# Designing a minibinder for uS19

The target is the small ribosomal subunit protein uS19.

Target sequence: MSRSVWKGPFVDAYVLKKAAAVRESGRNEVIKIWSRRSTILPQFVGLTFGVYNGQKHIPVNVTEDMIGQKFGEYSPTRTYYGHAADKKAKRK

Starting binder: MDEEIRRLLKEAIEVIERALRGEKDLKREAMKIYNVLTDNFDEKEYPEAYMLLMLFAAYITTLAQPPKDEERIKEKLREVKEEIEEYLQ

Predicted structure:
């Protein structure tokens, strides 16, 4: 049953356009997005995105297990991995 | 080309070869290579190396939690390796 007010998962329009263009080209390209809030859709599976975290684009290849989650979940905003952990004296 | 870029690309090839041989848990090494790139070079300076190393890191990261399509990711890594080798020529 269709509901005209059902919004479904949010995806910024430019993300859809870029993903479609890359898929049509068949080229192995990185899709740069800043839309951390966009939902990962089934048609994005197999594509590679660069998801901005406030500092740089984090490389993310979309798999089936990621569908329904937000791109931002795969692009942490902290430089957590770029610094030694203050709580642990581990070396990289 | 800058010697550091050449070094990063050669390291990525080695990591890809290890992944294709079945080595697991290469995500941190791949992200280290990418982070060195982004810490030291502007993308406009080396746009092709940026693209290749982003693809490399994304595919290695995916193999760390392998999807059912693991062989497709390995094929993409072979393609990236070949493109890196051509770029280094």
């Amino acid at each position: 049953m269709s509901r005209s007010v059902w919004k479904g998962p949010f995806v910024d329009a430019y993300v859809l356009k870029k993903a479609a263009a890359v898929r049509e080209s068949g080229r192995n390209e990185v899709i740069k997005i800043w839309s951390r809030r966009s939902t990962i859709l089934p048609q994005f599976v197999g594509l590679t995105f660069g998801v901005y975290n406030g500092q740089k684009h984090i490389p993310v290849n979309v798999t089936e297990d990621m569908i329904g989650q937000k791109f931002g979940e795969y692009s942490p905003t902290r430089t957590y991995y770029g610094h030694a952990a203050d709580k642990k004296a581990k070396r990289k | 080309m800058d010697e550091e870029i050449r070094r990063l690309l050669k390291e990525a090839i080695e990591v890809i070869e290890r992944a294709l041989r079945g080595e697991k848990d290469l995500k941190r090494e791949a992200m280290k290579i990418y982070n060195v790139l982004t810490d030291n070079f502007d993308e406009k300076e080396y746009p092709e190396a940026y693209m290749l190393l982003m693809l490399f890191a994304a595919y290695i990261t995916t193999l760390a939690q392998p999807p059912k399509d693991e062989e497709r990711i390995k094929e993409k890594l072979r393609e990236v390796k070949e493109e890196i080798e051509e770029y280094l020529q």

None of these binders has been made or tested; all structures and binding effects are computed predictions.

## Binder helix 2 and the start of helix 4

Q: Is Thr38→Asn predicted to improve or worsen binding?

A: It worsens predicted binding greatly. Thr38, in binder helix 2, hydrogen-bonds to the target's Lys56 and rests against it. With Asn, the binder cannot be placed reliably. Asn lacks threonine's methyl group, so it may be a poorer partner for lysine's hydrocarbon stem.

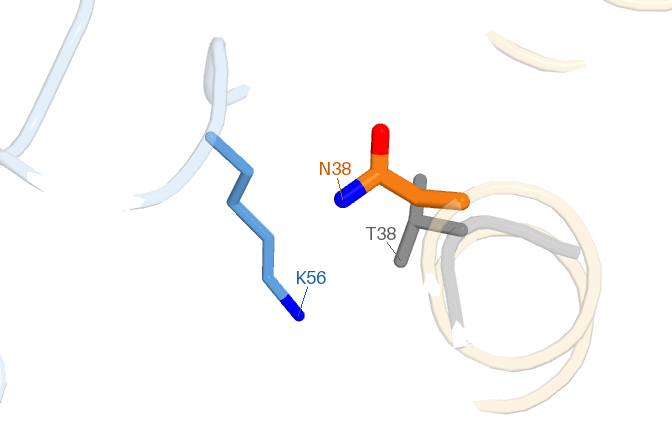
Thr38→Asn beside target Lys56, with the old side chain gray, the new one orange and the target blue. Dashes in these pictures mark polar contacts in a single prediction; only those that persist from model to model count as bonds in the text.

Q: Is the Asp69→Ile design expected to bind more tightly than the best design so far?

A: Yes, more tightly, and Ile69 is carried forward. Asp69, in helix 4, has no lasting target contact, whereas Ile grazes the target's Thr63 and Glu64. The binder's Thr62 also settles against target Asn61, and its Gln65 against target Thr63. Removing a negative charge near Glu64 may let this end sit closer.

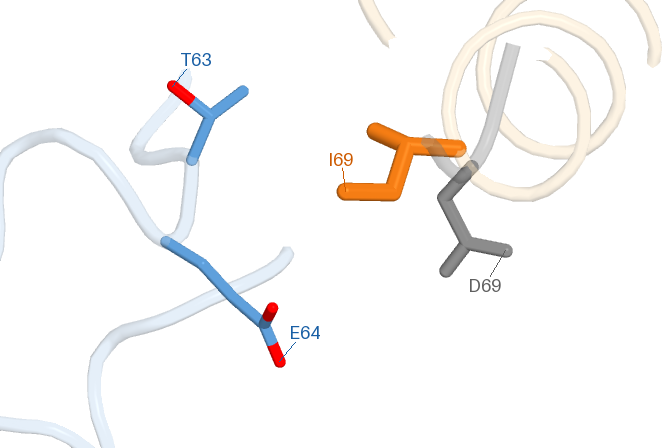
Asp69→Ile with target Thr63 and Glu64.

Q: Is Lys68→Arg favourable or unfavourable for predicted binding?

A: Unfavourable. Lys68, in helix 4, forms a salt bridge with target Glu64 in the starting design, but has no stable contact in the best design so far. Arg keeps the charge and finds no partner either, so the contacts leave the loss unexplained.

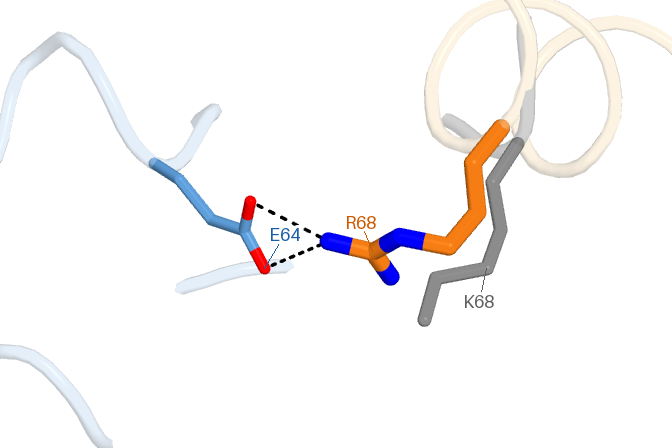
Lys68→Arg with target Glu64.

## Around target Pro59, Asn28, Lys56 and Gly46

Q: Does the Thr61→Val design gain or lose predicted affinity?

A: It loses a great deal. The binder's Thr61, in helix 3, only brushes target Pro59, yet Val leaves the complex without a dependable model. The two side chains are similar in shape, which suggests that the hydroxyl matters, though no hydrogen bond to the target accounts for it.

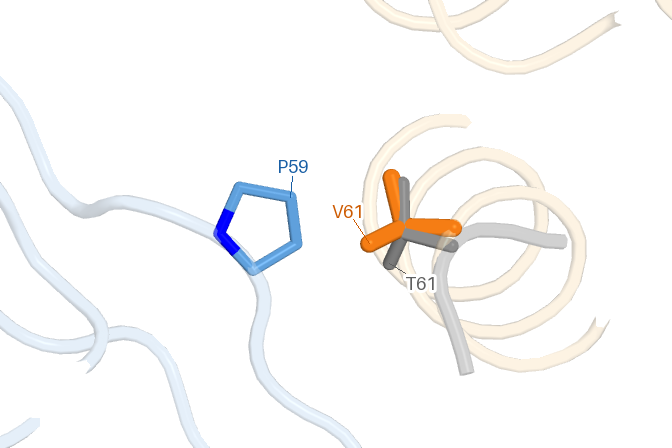
Thr61→Val with target Pro59.

Q: Does Glu83→Tyr improve or worsen modelled binding?

A: It worsens it sharply. Glu83, in helix 4, makes glancing contact with target Asn28, and Tyr has no consistent target contact. So small a change at the interface hardly explains the drop; the glutamate may instead help support the binder's own structure.

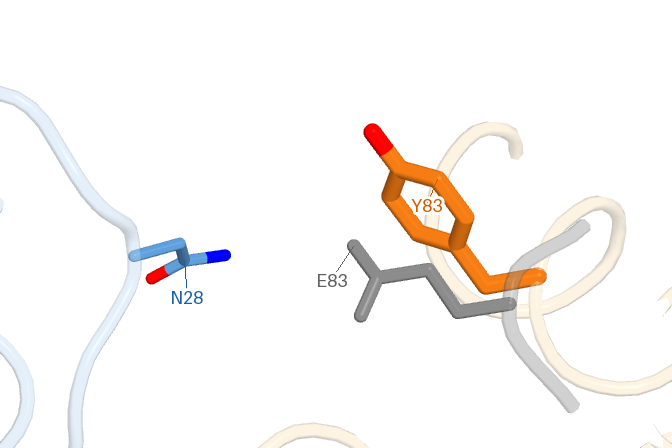
Glu83→Tyr with target Asn28.

Q: Should the Thr38→Tyr design bind more tightly than the best design so far?

A: No, it is predicted to bind less tightly. Tyr still lies against target Lys56, but trades threonine's hydrogen bond to that residue for one to the backbone of target Gln55. Retained packing may be why it fares less badly than Asn.

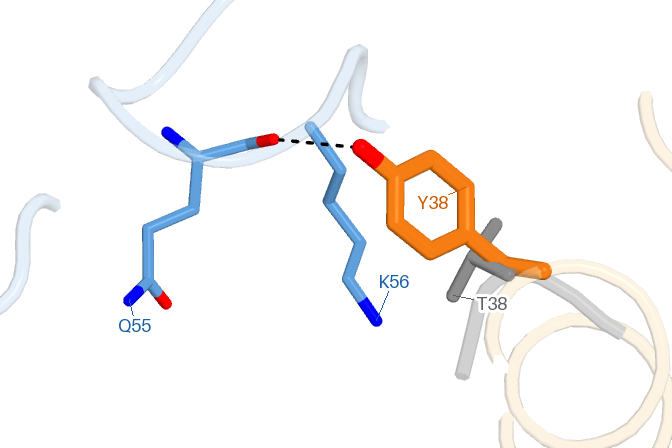
Thr38→Tyr with target Gln55 and Lys56.

Q: Is Glu83→Gly computed to be favourable or unfavourable for binding?

A: Unfavourable, though less so than Tyr. The light touch on target Asn28 disappears again. With both a large and a minimal replacement faring worse, the likely cause is the loss of something glutamate supplies, perhaps its charge or its comfort in a helix.

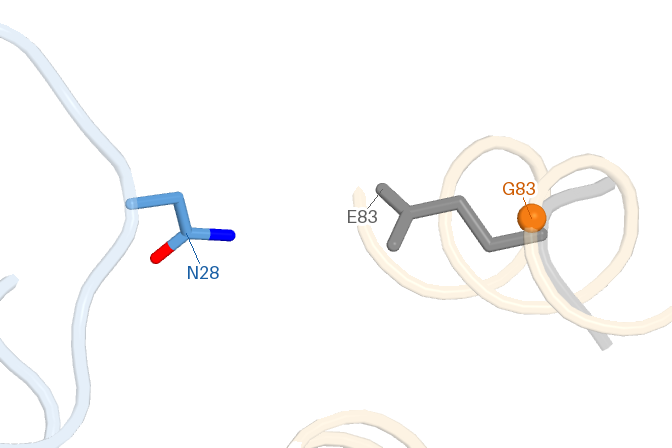
Glu83→Gly with target Asn28.

Q: Is the Met51→Arg design expected to gain or lose affinity?

A: It gains a great deal of predicted affinity and becomes the best design so far, keeping Ile69. Met51, in helix 3, only skims the target's Asn28 and Val30. Arg hydrogen-bonds to the backbone of Asn28. Loops often leave carbonyl oxygens exposed, and a long hydrogen-bond donor seems well suited to reaching one here.

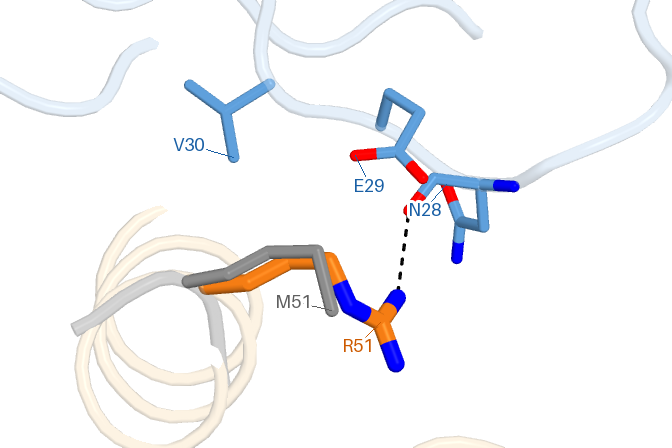
Met51→Arg with target Asn28, Glu29 and Val30.

Q: Would Lys76→Tyr improve or worsen predicted binding?

A: It worsens it. Lys76, in helix 4, hydrogen-bonds to the backbone of target Gly46. Tyr gives up that bond for faint contact with Gly46 and target Asn61. A flexible chain tipped with an amine can probably reach the backbone where a rigid ring cannot.

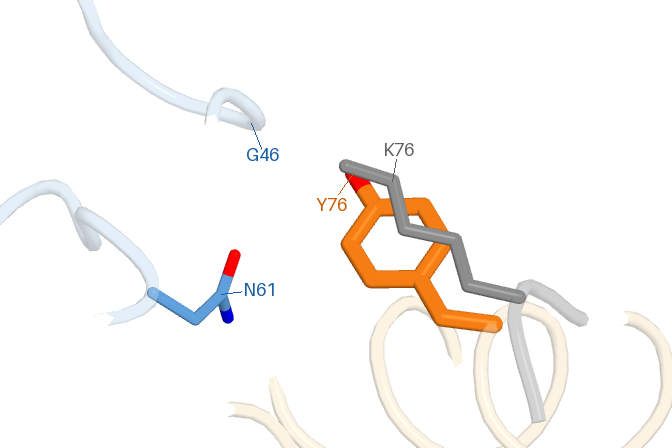
Lys76→Tyr with target Gly46 and Asn61.

## The face of binder helix 3

Q: Is the Leu55→Gln design modelled to bind more tightly than the best design so far?

A: No, far less tightly. Leu55 nestles against the target's Asn28, Val30 and Thr48. Gln stays on Asn28 and Val30 and adds a hydrogen bond to the Asn28 backbone, but loses Thr48, while the binder's Tyr59 loses its own bond to Asn28. The new polar contact apparently cannot repay the lost hydrophobic fit and the disturbed neighbour.

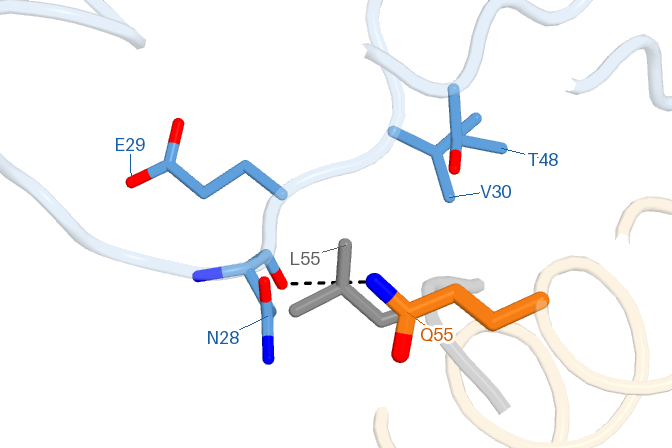
Leu55→Gln with target Asn28, Glu29, Val30 and Thr48.

Q: Is Tyr59→Glu favourable or unfavourable for computed binding?

A: Strongly unfavourable. The binder's Tyr59 hydrogen-bonds to target Asn28 and leans on target Asn61. With Glu, no trustworthy bound arrangement emerges. A shorter, charged side chain probably cannot replace a ring that covers one asparagine while extending a hydroxyl to the other.

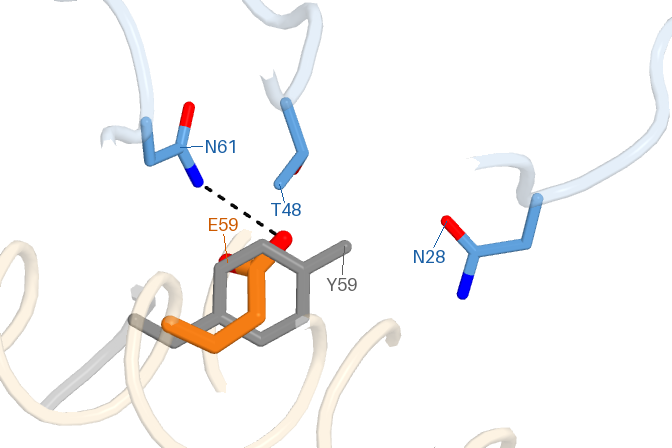
Tyr59→Glu with target Asn28, Thr48 and Asn61.

Q: Does the Met54→Glu design gain or lose modelled affinity?

A: It loses heavily. Met54 sits against target Val30. Glu keeps that contact and forms a salt bridge with target Lys32, while the binder's Asp39 pairs with target Lys56. The cost of stripping water from a carboxylate beside a hydrophobic patch probably outweighs these new charge pairs.

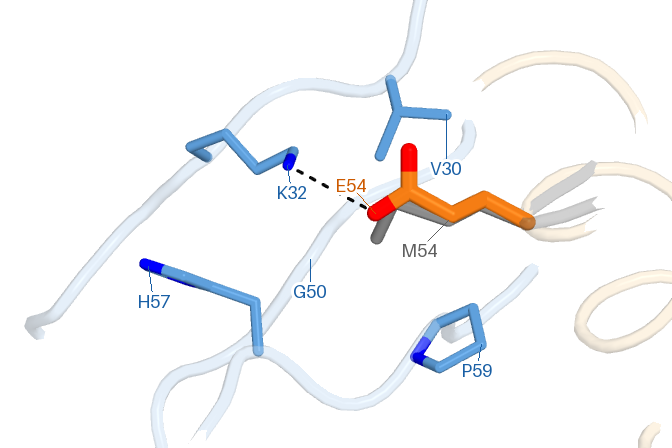
Met54→Glu with target Val30, Lys32, His57 and Pro59.

Q: Is Leu55→Gly expected to improve or worsen binding?

A: It worsens predicted binding severely. Gly removes the side chain that meets target Asn28, Val30 and Thr48, and the binder no longer docks convincingly. Together with the Gln result, this suggests that the position needs hydrophobic bulk.

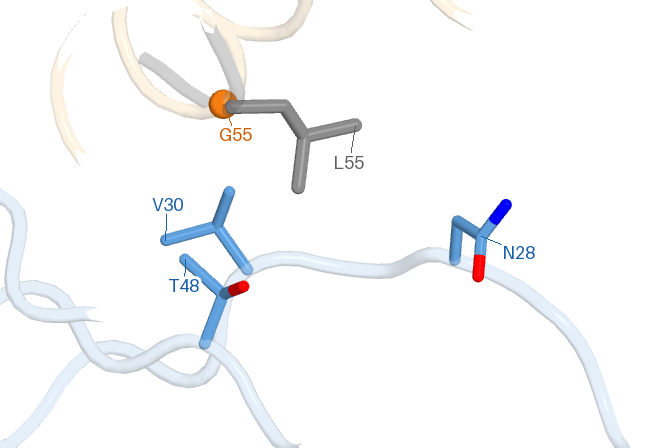
Leu55→Gly with target Asn28, Val30 and Thr48.

## Along the target from Lys56 to Glu64

Q: Is the Thr38→Trp design predicted to bind more tightly than the best design so far?

A: No, about as tightly, so Thr38 stays. Trp lies against target Lys56 without threonine's hydrogen bond, and its broad ring may compensate by covering the lysine stem. Tyr also packs there yet fares worse, a difference the contacts do not resolve.

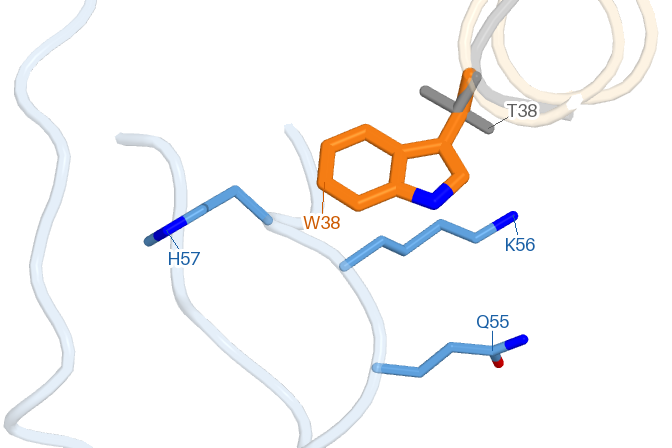
Thr38→Trp with target Gln55, Lys56 and His57.

Q: Is Ile73→Ser predicted to be favourable or unfavourable for binding?

A: Very unfavourable. Ile73, in helix 4, lightly touches the target's Asn61 and Thr63, while Ser reaches only Asn61. The binder's Gln65 comes off Thr63, and its Ile69 shifts from target Glu64 to Thr63. Ile73 may therefore be a hydrophobic brace that positions its neighbours.

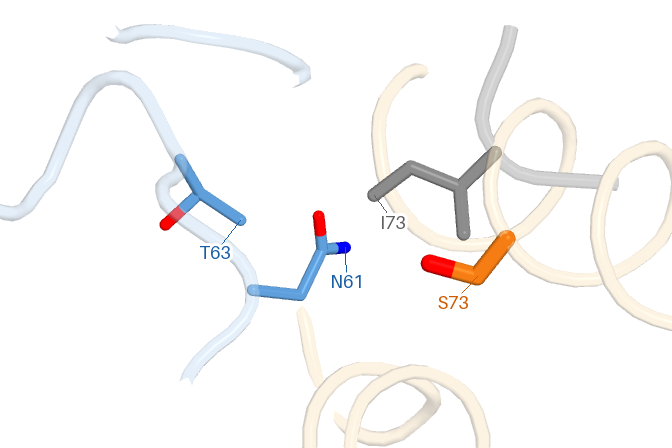
Ile73→Ser with target Asn61 and Thr63.

Q: Does the Ala58→Gly design gain or lose computed affinity?

A: It gains, and Gly58 joins Arg51 and Ile69 in the best design so far. Ala58, in helix 3, presses on the target's Pro59, Val60 and Asn61, whereas Gly merely grazes Pro59 and Asn61. Reduced contact does not itself explain a gain, but removing the methyl may let the helix settle more comfortably on this stretch of the target.

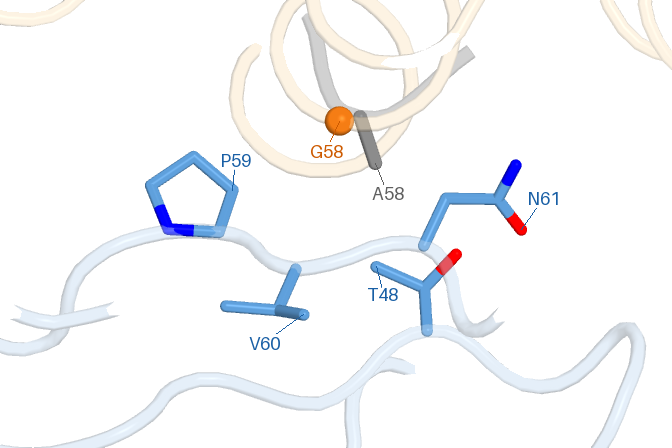
Ala58→Gly with target Thr48, Pro59, Val60 and Asn61.

Q: Does Thr62→Ala improve or worsen predicted binding?

A: It worsens it markedly. The binder's Thr62, in helix 3, both hydrogen-bonds to target Asn61 and fits against it. Ala keeps only faint contact with Asn61 and target Thr63, and the binder's Ile69 slides from target Glu64 to Thr63. Threonine's hydroxyl and branched shape probably help fix this end in place.

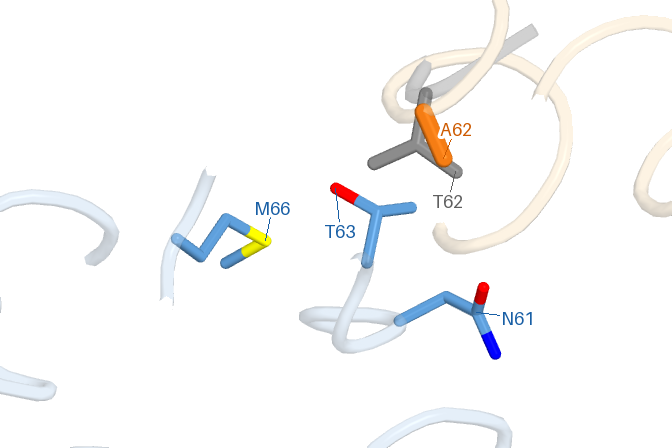
Thr62→Ala with target Asn61, Thr63 and Met66.

Q: Is the Asp39→Gln design expected to bind more tightly than the best design so far?

A: No, about as tightly, and Asp39 stays. Neither side chain at this helix 2 position keeps a regular contact with the target, which fits the neutral result.

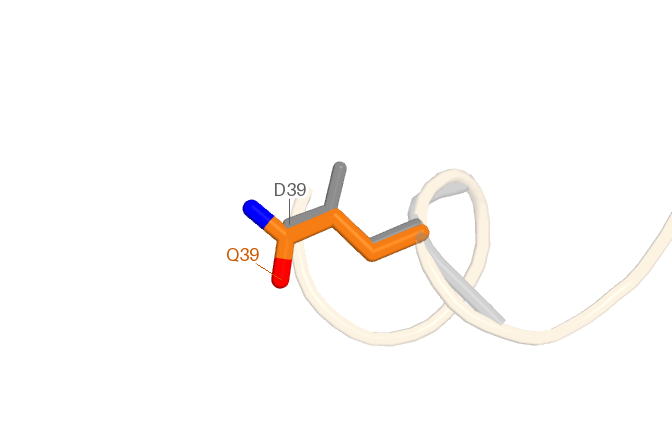
Asp39→Gln with the old binder overlaid on the new pose and no target residue close enough to draw.

## What uS19 wants from a binder

The best design overall carries Met51→Arg/Ala58→Gly/Asp69→Ile. It is predicted to bind far better than the starting design, with a confidently modelled interface.

Final binder: MDEEIRRLLKEAIEVIERALRGEKDLKREAMKIYNVLTDNFDEKEYPEAYRLLMLFAGYITTLAQPPKIEERIKEKLREVKEEIEEYLQ

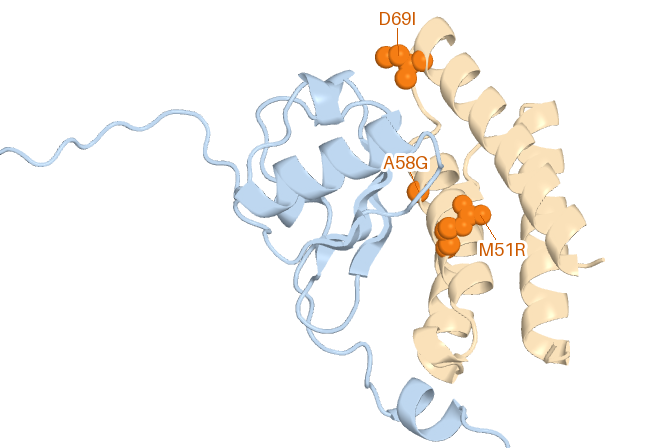
The whole final complex, with the target pale blue, the binder pale orange and side chains that differ from the start as orange spheres.

The predictions favour an interface centred on binder helix 3. Hydrophobic Met54 covers target Val30, His57 and Pro59, and Leu55 meets target Asn28, Val30 and Thr48. Position 58 prefers Gly to Ala, and position 61 prefers Thr to Val. Hydrogen-bonding side chains surround this centre: Arg51 reaches the backbone of target Asn28 and lies against target Glu29, Tyr59 spans target Asn28 and Asn61, and Thr62 holds target Asn61.

In helix 4, the predictions favour hydrophobic Ile69 and Ile73 near the target's Asn61 to Glu64, and the long donor Lys76 for the backbone of target Gly46. Lys68 and Glu83 are best kept despite their sparse contacts. In helix 2, position 38 does best with Thr or Trp against target Lys56, while position 39 accepts Asp or Gln.

Other contacts are modelled but not probed by substitution: binder Met31 and Tyr34 on target Pro59, Tyr34 bonding to the target's His57 backbone, binder Asn35 with target Lys56, binder Gln65 on target Thr63, and salt bridges from binder Glu43 to target Lys32 and from binder Arg72 to target Glu64.

The predictions argue against polar or charged residues at binder positions 54 and 55, even when they add a hydrogen bond or salt bridge. They also disfavour shrinking Leu55, Thr62 or Ile73, putting Glu at 59, and using Asn or Tyr at 38.